The target was the NifU-like protein from Coxiellaceae.

Target sequence: MNYSKEVLDCFFSVRHSGVLMREHSQIKRGEIGTRDQGYVCKLHVRYELDEIKEAKFQAYGSVLAISACEYVCRWLENKTFKDAKKLTAIHICEKLNLSACETYVALIIERLCKKTLKD

Starting minibinder sequence: MTKEERKAKVREIYEKRMAELNSVDPNDKKGIVKVLKKFMKEVLEVMKGQPDYDLLAFLGEVVTKEAKTKLPDNEAKEILKEVKTGINILLTNN

Co-folded model of the target and the binder:
């Protein structure tokens, strides 16, 4: 029932909340979820050549969504697109110590990342 | 109190009260309610004068999970109503 230490560490130390709106910067954007599903998550990634330089998110509706987005933004920075596309729900579950009933968040955020990073 | 100090305090309260809640006899429903009300009061007090919507969502989610898991439906509904009321009062007065 309790959130893991890893979830709490991300939730209580969010550093990547926001949007990217830099003029002349290369930015990829994605979003997933609806109010009916209980979450709306957005991911913005700024890159130079093939390397992610900055990641920001907006997440509404859940502690787990906020924590997973924050973790993923931390992880994505300084990755190439090739390496970033290797992110899996299993990786997210392991790093955040998600319980079985929480694994749905990892699947959602993996999809968000794949949508954001396509092409 | 700074934003970071409020976050640290809310996390401290959460850890302390969840430990206390886990030590309550599962059949002692009044004891469970008492701990949940204490948790709600302490978290709302930290945000008096400077509400934080992420921390309010955290409060609501924790109280909802624990009440639905540990209490009969009627008592859980009363606690959920109380936390919603406390949040609304905080937002109206600030």
């Amino acid at each position: 029932m309790n959130y893991s230490k890893e979830v709490l560490d991300c939730f209580f130390s969010v550093r990547h909340s926001g949007v990217l709106m830099r003029e002349h910067s290369q930015i990829k954007r994605g979003e997933i979820g609806t109010r009916d599903q209980g979450y709306v998550c957005k991911l913005h990634v700024r890159y130079e050549l093939d390397e992610i330089k900055e990641a920001k998110f907006q997440a509404y509706g859940s502690v787990l969504a906020i924590s997973a987005c924050e973790y993923v933004c931390r992880w994505l920075e300084n990755k190439t697109f090739k390496d970033a596309k290797k992110l899996t729900a299993i990786h997210i579950c392991e790093k955040l110590n998600l319980s079985a009933c929480e694994t749905y968040v990892a699947l959602i955020i993996e999809r968000l990342c794949k949508k954001t990073l396509k092409d | 109190m700074t934003k970071e100090e409020r976050k640290a305090k809310v996390r401290e309260i959460y850890e302390k009260r969840m430990a206390e809640l886990n030590s309550v006899d599962p059949n002692d429903k009044k004891g469970i309610v008492k701990v949940l009300k204490k948790f709600m009061k302490e978290v709302l007090e930290v945000m008096k004068g400077q509400p934080d919507y992420d921390l309010l969502a955290f409060l609501g989610e924790v109280v909802t999970k624990e009440a639905k898991t540990k209490l009969p439906d009627n008592e859980a509904k009363e606690i959920l109503k109380e936390v919603k009321t406390g949040i609304n009062i905080l937002l109206t007065n600030n």

Every structure and binding outcome described here came from computation rather than experiment.

## Variant 1: Arg11 to Leu

Predicted binding to the target was reduced after changing the binder's Arg11 to Leu. In helix 1, the arginine had lain against target Leu8 and Phe12 and formed a salt bridge with target Asp9. Leucine kept both hydrophobic contacts but could not pair with the acid, which probably outweighed a new hydrogen bond from binder Glu66 to the backbone of target Met1.

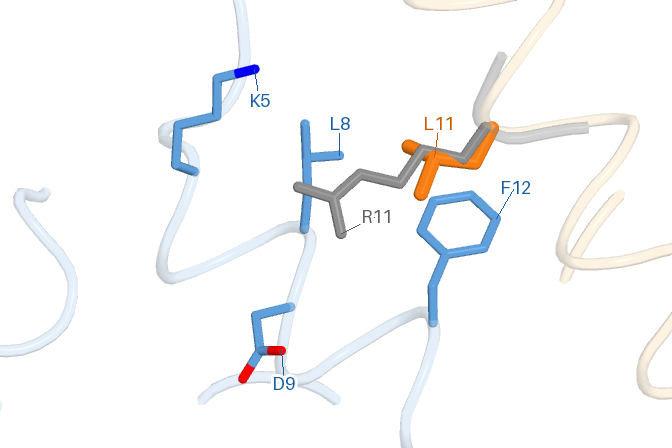
Arg11 to Leu, with the old side chain in gray, the new one in orange, and target Lys5, Leu8, Asp9 and Phe12 in blue. Dashes in these pictures mark polar contacts in a single prediction; a bond that most other predictions lack is treated as absent in the text.

## Variant 2: Glu4 to Leu, Phe58 to Ala

With Glu4 to Leu and Phe58 to Ala, modelled binding went down. Binder Glu4 had only grazed the target, whereas Phe58, in helix 3, had nestled among target Tyr3, Leu8, Phe11, Phe12 and Val63. Alanine reached only Phe11, and the binder shifted position. Losing the ring was the likelier cause, although the substitutions were not separated.

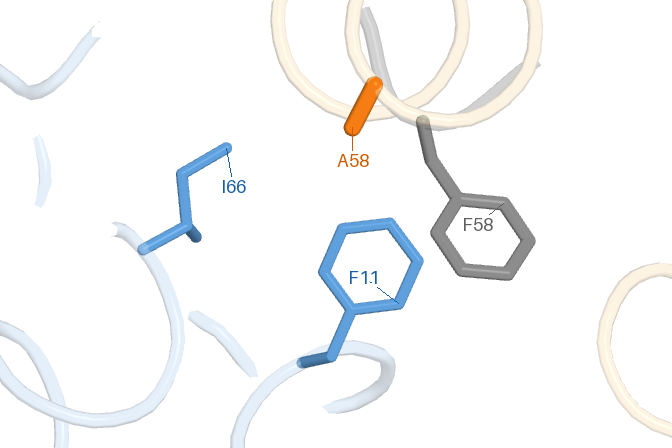
Phe58 to Ala near target Phe11 and Ile66, with the old binder laid onto the new pose.

## Variant 3: Glu15 to Pro, Leu55 to Tyr

Predicted affinity after Glu15 to Pro and Leu55 to Tyr stood far below that of the incumbent, the best design so far. Binder Glu15 had brushed target Leu8, and Leu55 had rested on target Phe12. The variant could not be placed reliably. Proline may have disrupted helix 1, but the tyrosine could also have contributed.

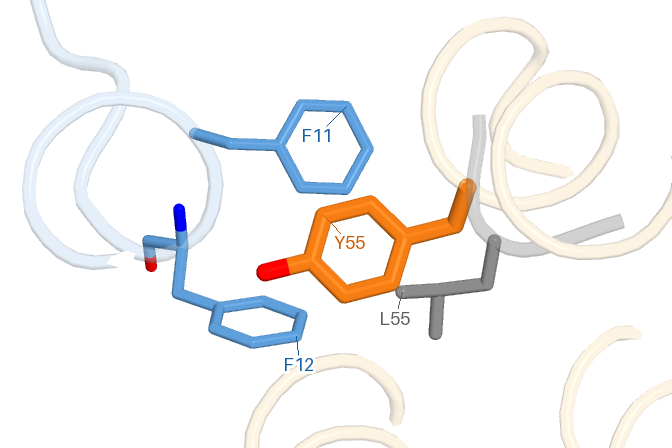
Leu55 to Tyr beside target Phe11 and Phe12.

## Variant 4: Glu61 to Val, Lys65 to Arg

Computed binding after Glu61 to Val and Lys65 to Arg was greatly reduced, and no dependable complex emerged. In helix 3, Glu61 had hydrogen-bonded to target Tyr3 and the backbone of target Val63, while Lys65 had hardly reached target Glu102. Valine's side chain cannot form such bonds, a plausible reason for the pair's result.

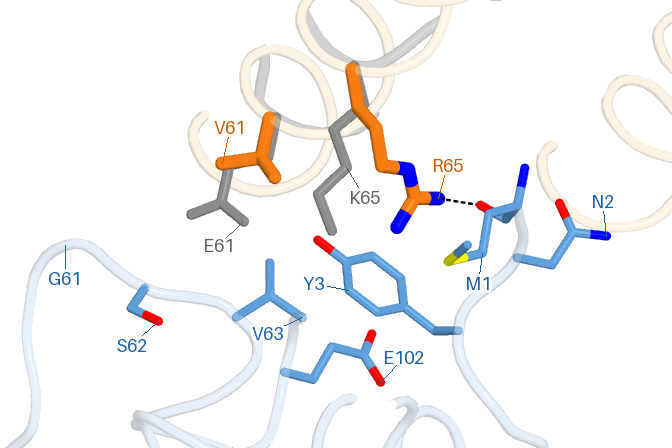
Glu61 to Val and Lys65 to Arg, with target residues including Tyr3, Ser62, Val63 and Glu102.

## Variant 5: Lys7 to Glu, Arg11 to Ala

With Lys7 to Glu and Arg11 to Ala, predicted binding fell sharply. Both original side chains had leaned on target Phe12, and the variant's placement was uncertain. Removing the salt bridge while adding negative charge may have made helix 1 a poor partner for the surface around target Asp9.

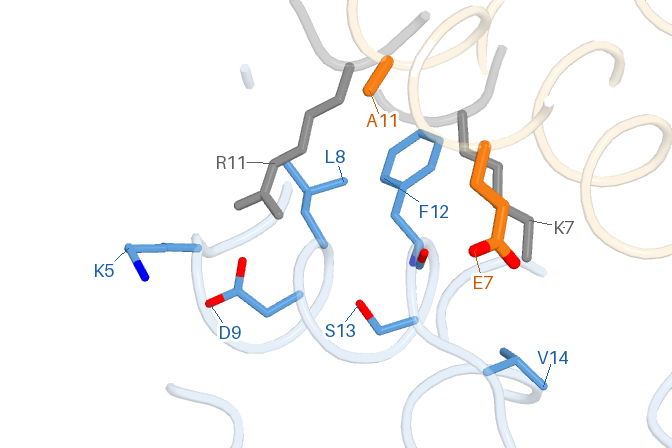
Lys7 to Glu and Arg11 to Ala, with target residues including Leu8, Asp9 and Phe12.

## Variant 6: Glu66 to Arg

Expected affinity after Glu66 to Arg stood about level with the incumbent's. The helix 3 glutamate had skimmed target Met1 and Asn2; arginine packed against Met1 and hydrogen-bonded to its backbone and to Asn2. Bonds to a potentially mobile chain end may be worth little. The starting design remained the incumbent.

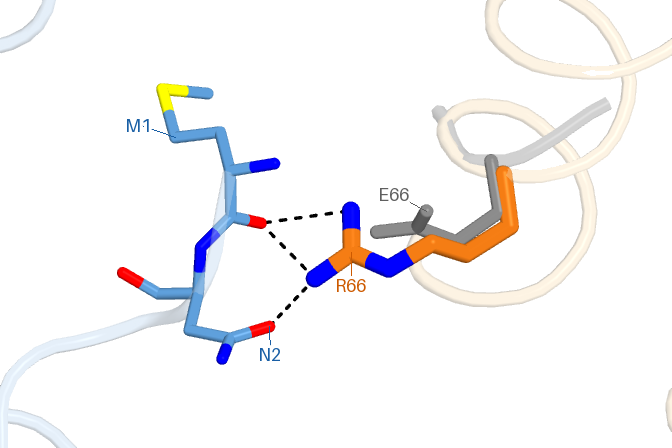
Glu66 to Arg beside target Met1 and Asn2.

## Variant 7: Ala57 to Leu

Predicted binding after Ala57 to Leu was greatly improved. Alanine had made no lasting target contact from helix 3, but leucine reached target Gly61, Ser62 and Val63. The longer hydrophobic side chain apparently filled unused space beside binder Phe58, extending an existing patch. This variant became the incumbent.

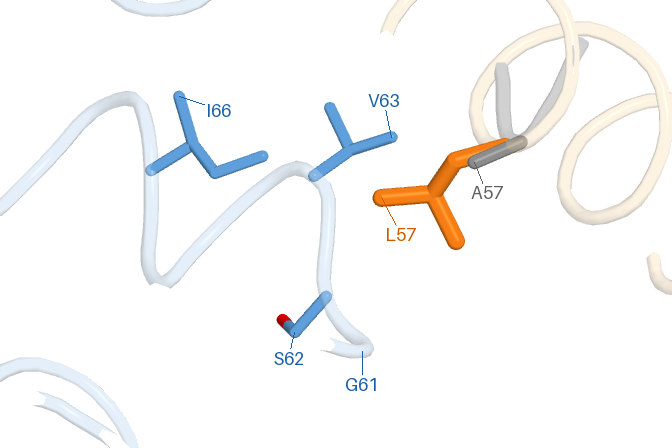
Ala57 to Leu with target Gly61, Ser62, Val63 and Ile66.

## Variant 8: Leu55 to Tyr

With Leu55 to Tyr alone, modelled binding went down. Leucine had contacted target Phe12, and tyrosine touched both Phe11 and Phe12. The contacts did not explain the decline: touching more of the target did not guarantee a better design.

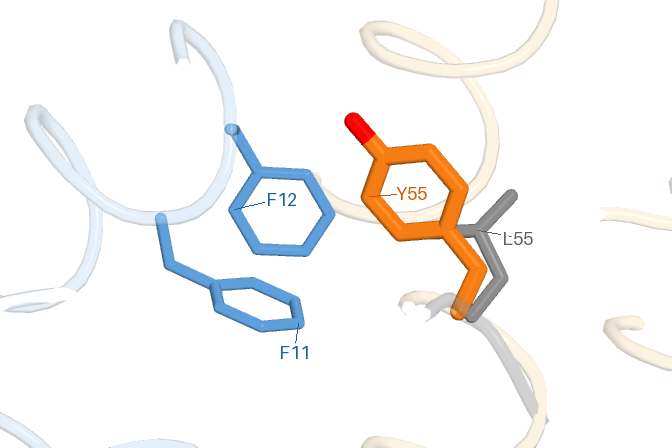
Leu55 to Tyr next to target Phe11 and Phe12.

## Variant 9: Tyr14 to Arg

Computed affinity after Tyr14 to Arg stood far below the incumbent's. From helix 1, tyrosine had packed against target Leu8 and hydrogen-bonded to the backbone of target Tyr3. Arginine gave no trustworthy binding arrangement, suggesting that a flexible, charged chain could not replace the ring against Leu8.

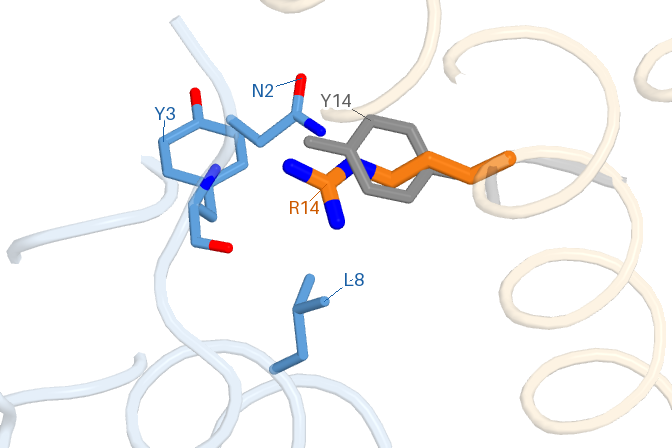
Tyr14 to Arg, laid onto the earlier design's pose, with target Asn2, Tyr3 and Leu8.

## Variant 10: Arg11 to Lys, Lys65 to Trp

Predicted binding after Arg11 to Lys and Lys65 to Trp was reduced. Binder Lys11 kept target Phe12 but lost Leu8 and the Asp9 salt bridge. Binder Trp65 settled on target Met1, and binder Tyr14 bonded to that residue's backbone, without making up the difference. Arginine's reach may have mattered as well as its charge, though the paired substitution left this unproven.

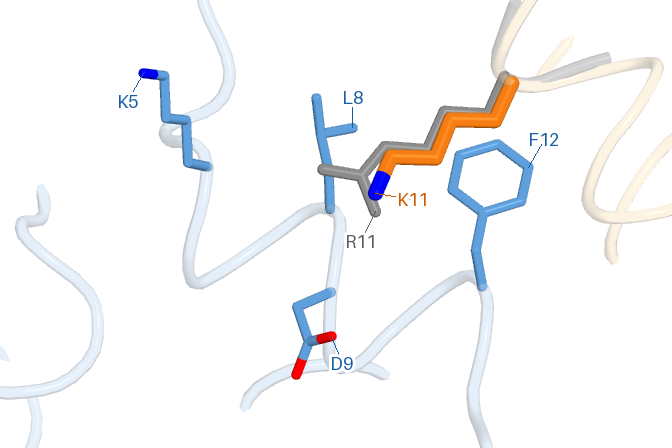
Arg11 to Lys with target Lys5, Leu8, Asp9 and Phe12.

## Variant 11: Lys7 to Ala

With Lys7 to Ala, computed binding went up. Lysine had lain against target Phe12, which alanine scarcely reached, so the contacts offered no explanation. Alanine may have stabilized helix 1 or avoided holding a charge beside a hydrophobic ring. Ala7 joined Leu57 in the incumbent.

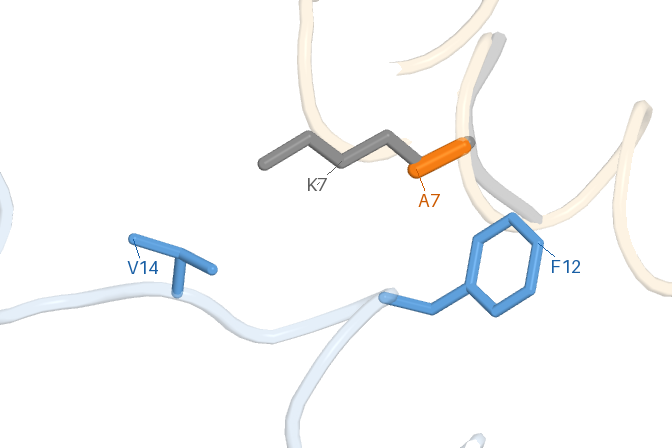
Lys7 to Ala near target Phe12 and Val14.

## Variant 12: Ala7 to Ser

Predicted affinity after Ala7 to Ser stood roughly level with the incumbent's. Both residues only brushed target Phe12, suggesting that a small side chain sufficed with or without a hydroxyl. Alanine was retained.

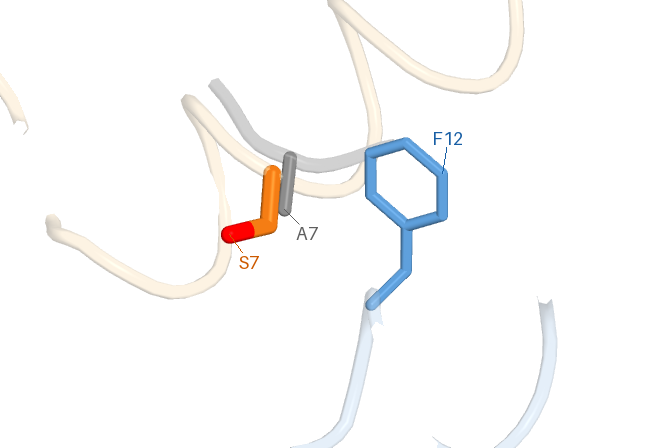
Ala7 to Ser beside target Phe12.

## Variant 13: Glu66 to Lys

Modelled binding after Glu66 to Lys was essentially unchanged. Glutamate had grazed target Met1; lysine hydrogen-bonded to target Asn2, and binder Tyr14 regained a bond to the backbone of target Tyr3. As with arginine here, extra polar contacts seemed to add little, and Glu66 stayed.

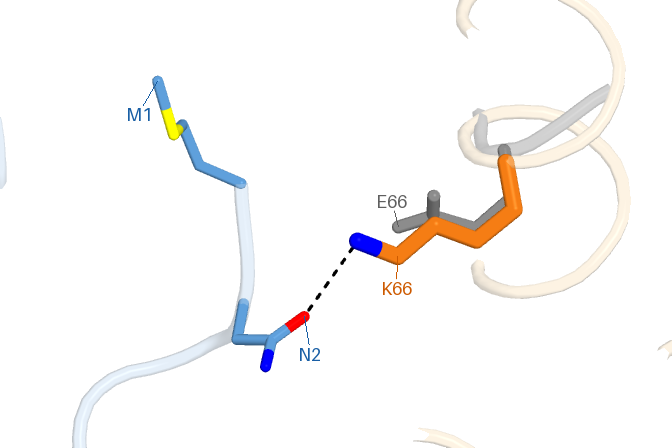
Glu66 to Lys beside target Met1 and Asn2.

## Variant 14: Thr64 to Ile

With Thr64 to Ile, predicted binding stayed about the same. Neither side chain engaged the target consistently from this helix 3 position, so the added hydrophobic surface presumably had no partner. The substitution was not kept.

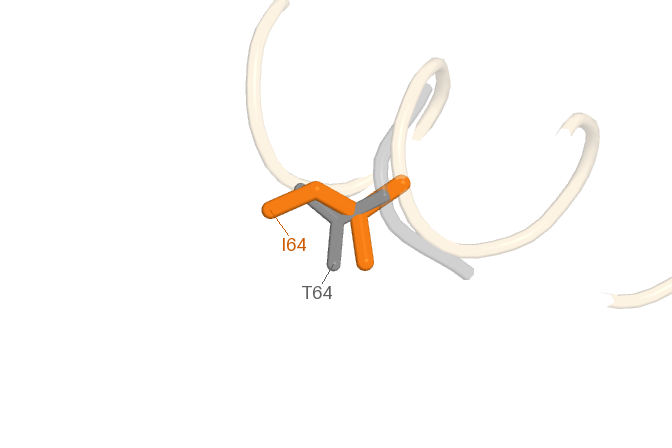
Thr64 to Ile, with no target residue near enough to be drawn.

## Variant 15: Arg11 to Phe, Phe58 to Tyr

Expected affinity after Arg11 to Phe and Phe58 to Tyr stood far below the incumbent's, with no convincing placement of the binder. The first substitution removed the charge that paired with target Asp9; the second added a hydroxyl to a ring surrounded by largely hydrophobic target residues. Either could have been responsible.

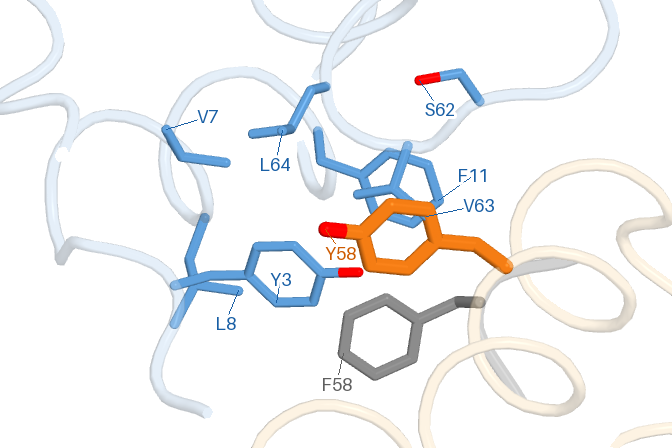
Phe58 to Tyr, laid onto the earlier design's pose, with target residues including Tyr3, Leu8, Phe11 and Val63.

## Variant 16: Phe58 to His

Predicted binding after Phe58 to His was greatly reduced. Of the phenylalanine's target partners, histidine kept only Phe11, meeting Val14 and Ile66 as the binder moved. Binder Leu57 also lost target Gly61 and Ser62. The smaller, more polar ring seemed ill suited to this hydrophobic cluster.

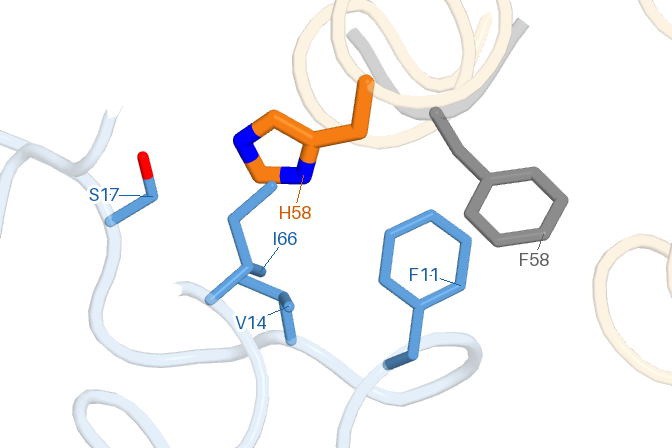
Phe58 to His with target Phe11, Val14, Ser17 and Ile66, the old binder laid onto the new pose.

## Variant 17: Asp54 to Asn, Leu55 to Tyr

With Asp54 to Asn and Leu55 to Tyr, modelled binding went up. In helix 3, Asn54 kept the aspartate's contact with target Phe11 and added Ile66, while Tyr55 spanned target Phe11 and Phe12. Binder Tyr53 now lay against target Tyr60 and hydrogen-bonded to the backbone of target Gly61, and binder Ala7 closed on target Phe12.

Tyr55 alone had been unfavorable in an earlier incumbent, so removing the neighboring charge may have helped helix 3 settle on this aromatic surface. Asn54 was never tried alone, however, and the credit belonged to the pair. Both entered the incumbent.

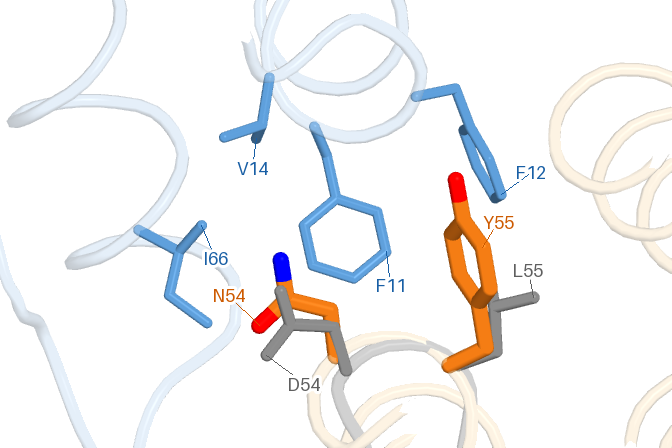
Asp54 to Asn and Leu55 to Tyr with target Phe11, Phe12, Val14 and Ile66.

## Variant 18: Phe58 to Thr

Computed affinity after Phe58 to Thr stood far below the incumbent's. Threonine held target Phe11 but lost Tyr3, Leu8, Phe12 and Val63. Binder Leu57 also left Val63, and binder Tyr53 lost its bond to target Gly61, suggesting that the large ring had supported its neighbors' contacts too.

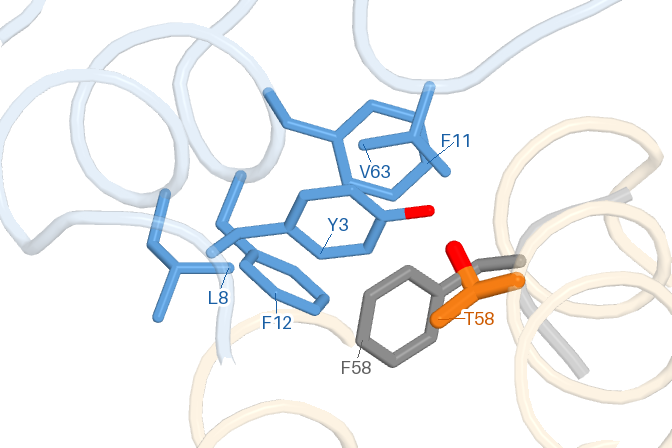
Phe58 to Thr with target Tyr3, Leu8, Phe11, Phe12 and Val63.

## Variant 19: Arg11 to Val

Predicted binding after Arg11 to Val was greatly reduced. Valine maintained none of arginine's contacts with target Leu8, Asp9 and Phe12. The binder shifted, its Tyr53 losing target Tyr60 and Gly61 and its Tyr55 losing target Phe11. A short, uncharged side chain apparently could not anchor helix 1.

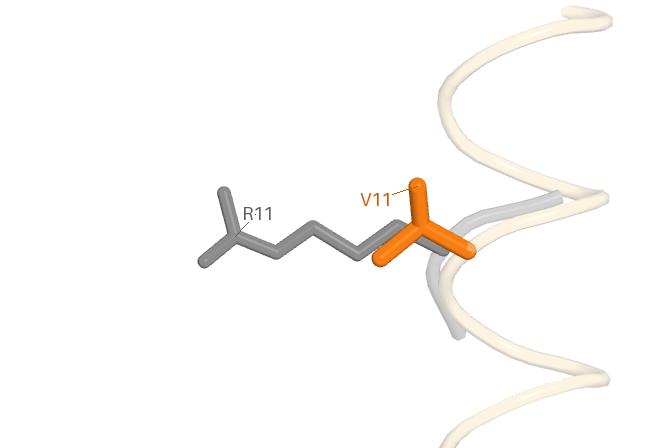
Arg11 to Val, with the old binder laid onto the new pose and no target residue near enough to be drawn.

## What the predictions favored

The best design was variant 17, carrying Lys7 to Ala, Asp54 to Asn, Leu55 to Tyr and Ala57 to Leu. It was predicted to bind far better than the starting design, through a confidently modelled interface.

Final sequence: MTKEERAAKVREIYEKRMAELNSVDPNDKKGIVKVLKKFMKEVLEVMKGQPDYNYLLFLGEVVTKEAKTKLPDNEAKEILKEVKTGINILLTNN

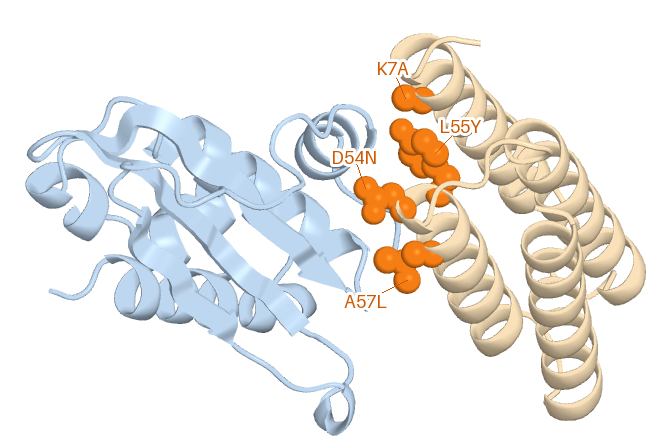
The whole final complex, with the target in pale blue, the binder in pale orange and the substituted side chains as orange spheres.

The predictions favored a binder that covered the target's Tyr3, Leu8, Phe11, Phe12 and Val63 with phenylalanine at position 58 and extended that patch toward target Gly61 and Ser62 with leucine at 57. They also favored arginine at 11, combining packing with a salt bridge to target Asp9, and tyrosine at 14 against target Leu8. Hydrogen-bonding glutamate at 61 appeared worth keeping, though it was changed only in a pair. Position 7 did best with a small residue, and Tyr55 was favorable when introduced with neutral Asn54.

The changes to avoid, by these predictions, were smaller or more polar residues at binder position 58, any of the tested replacements for Arg11, arginine at 14 and probably proline within helix 1. Added bulk at 64 and added hydrogen bonds from 66 brought no computed benefit.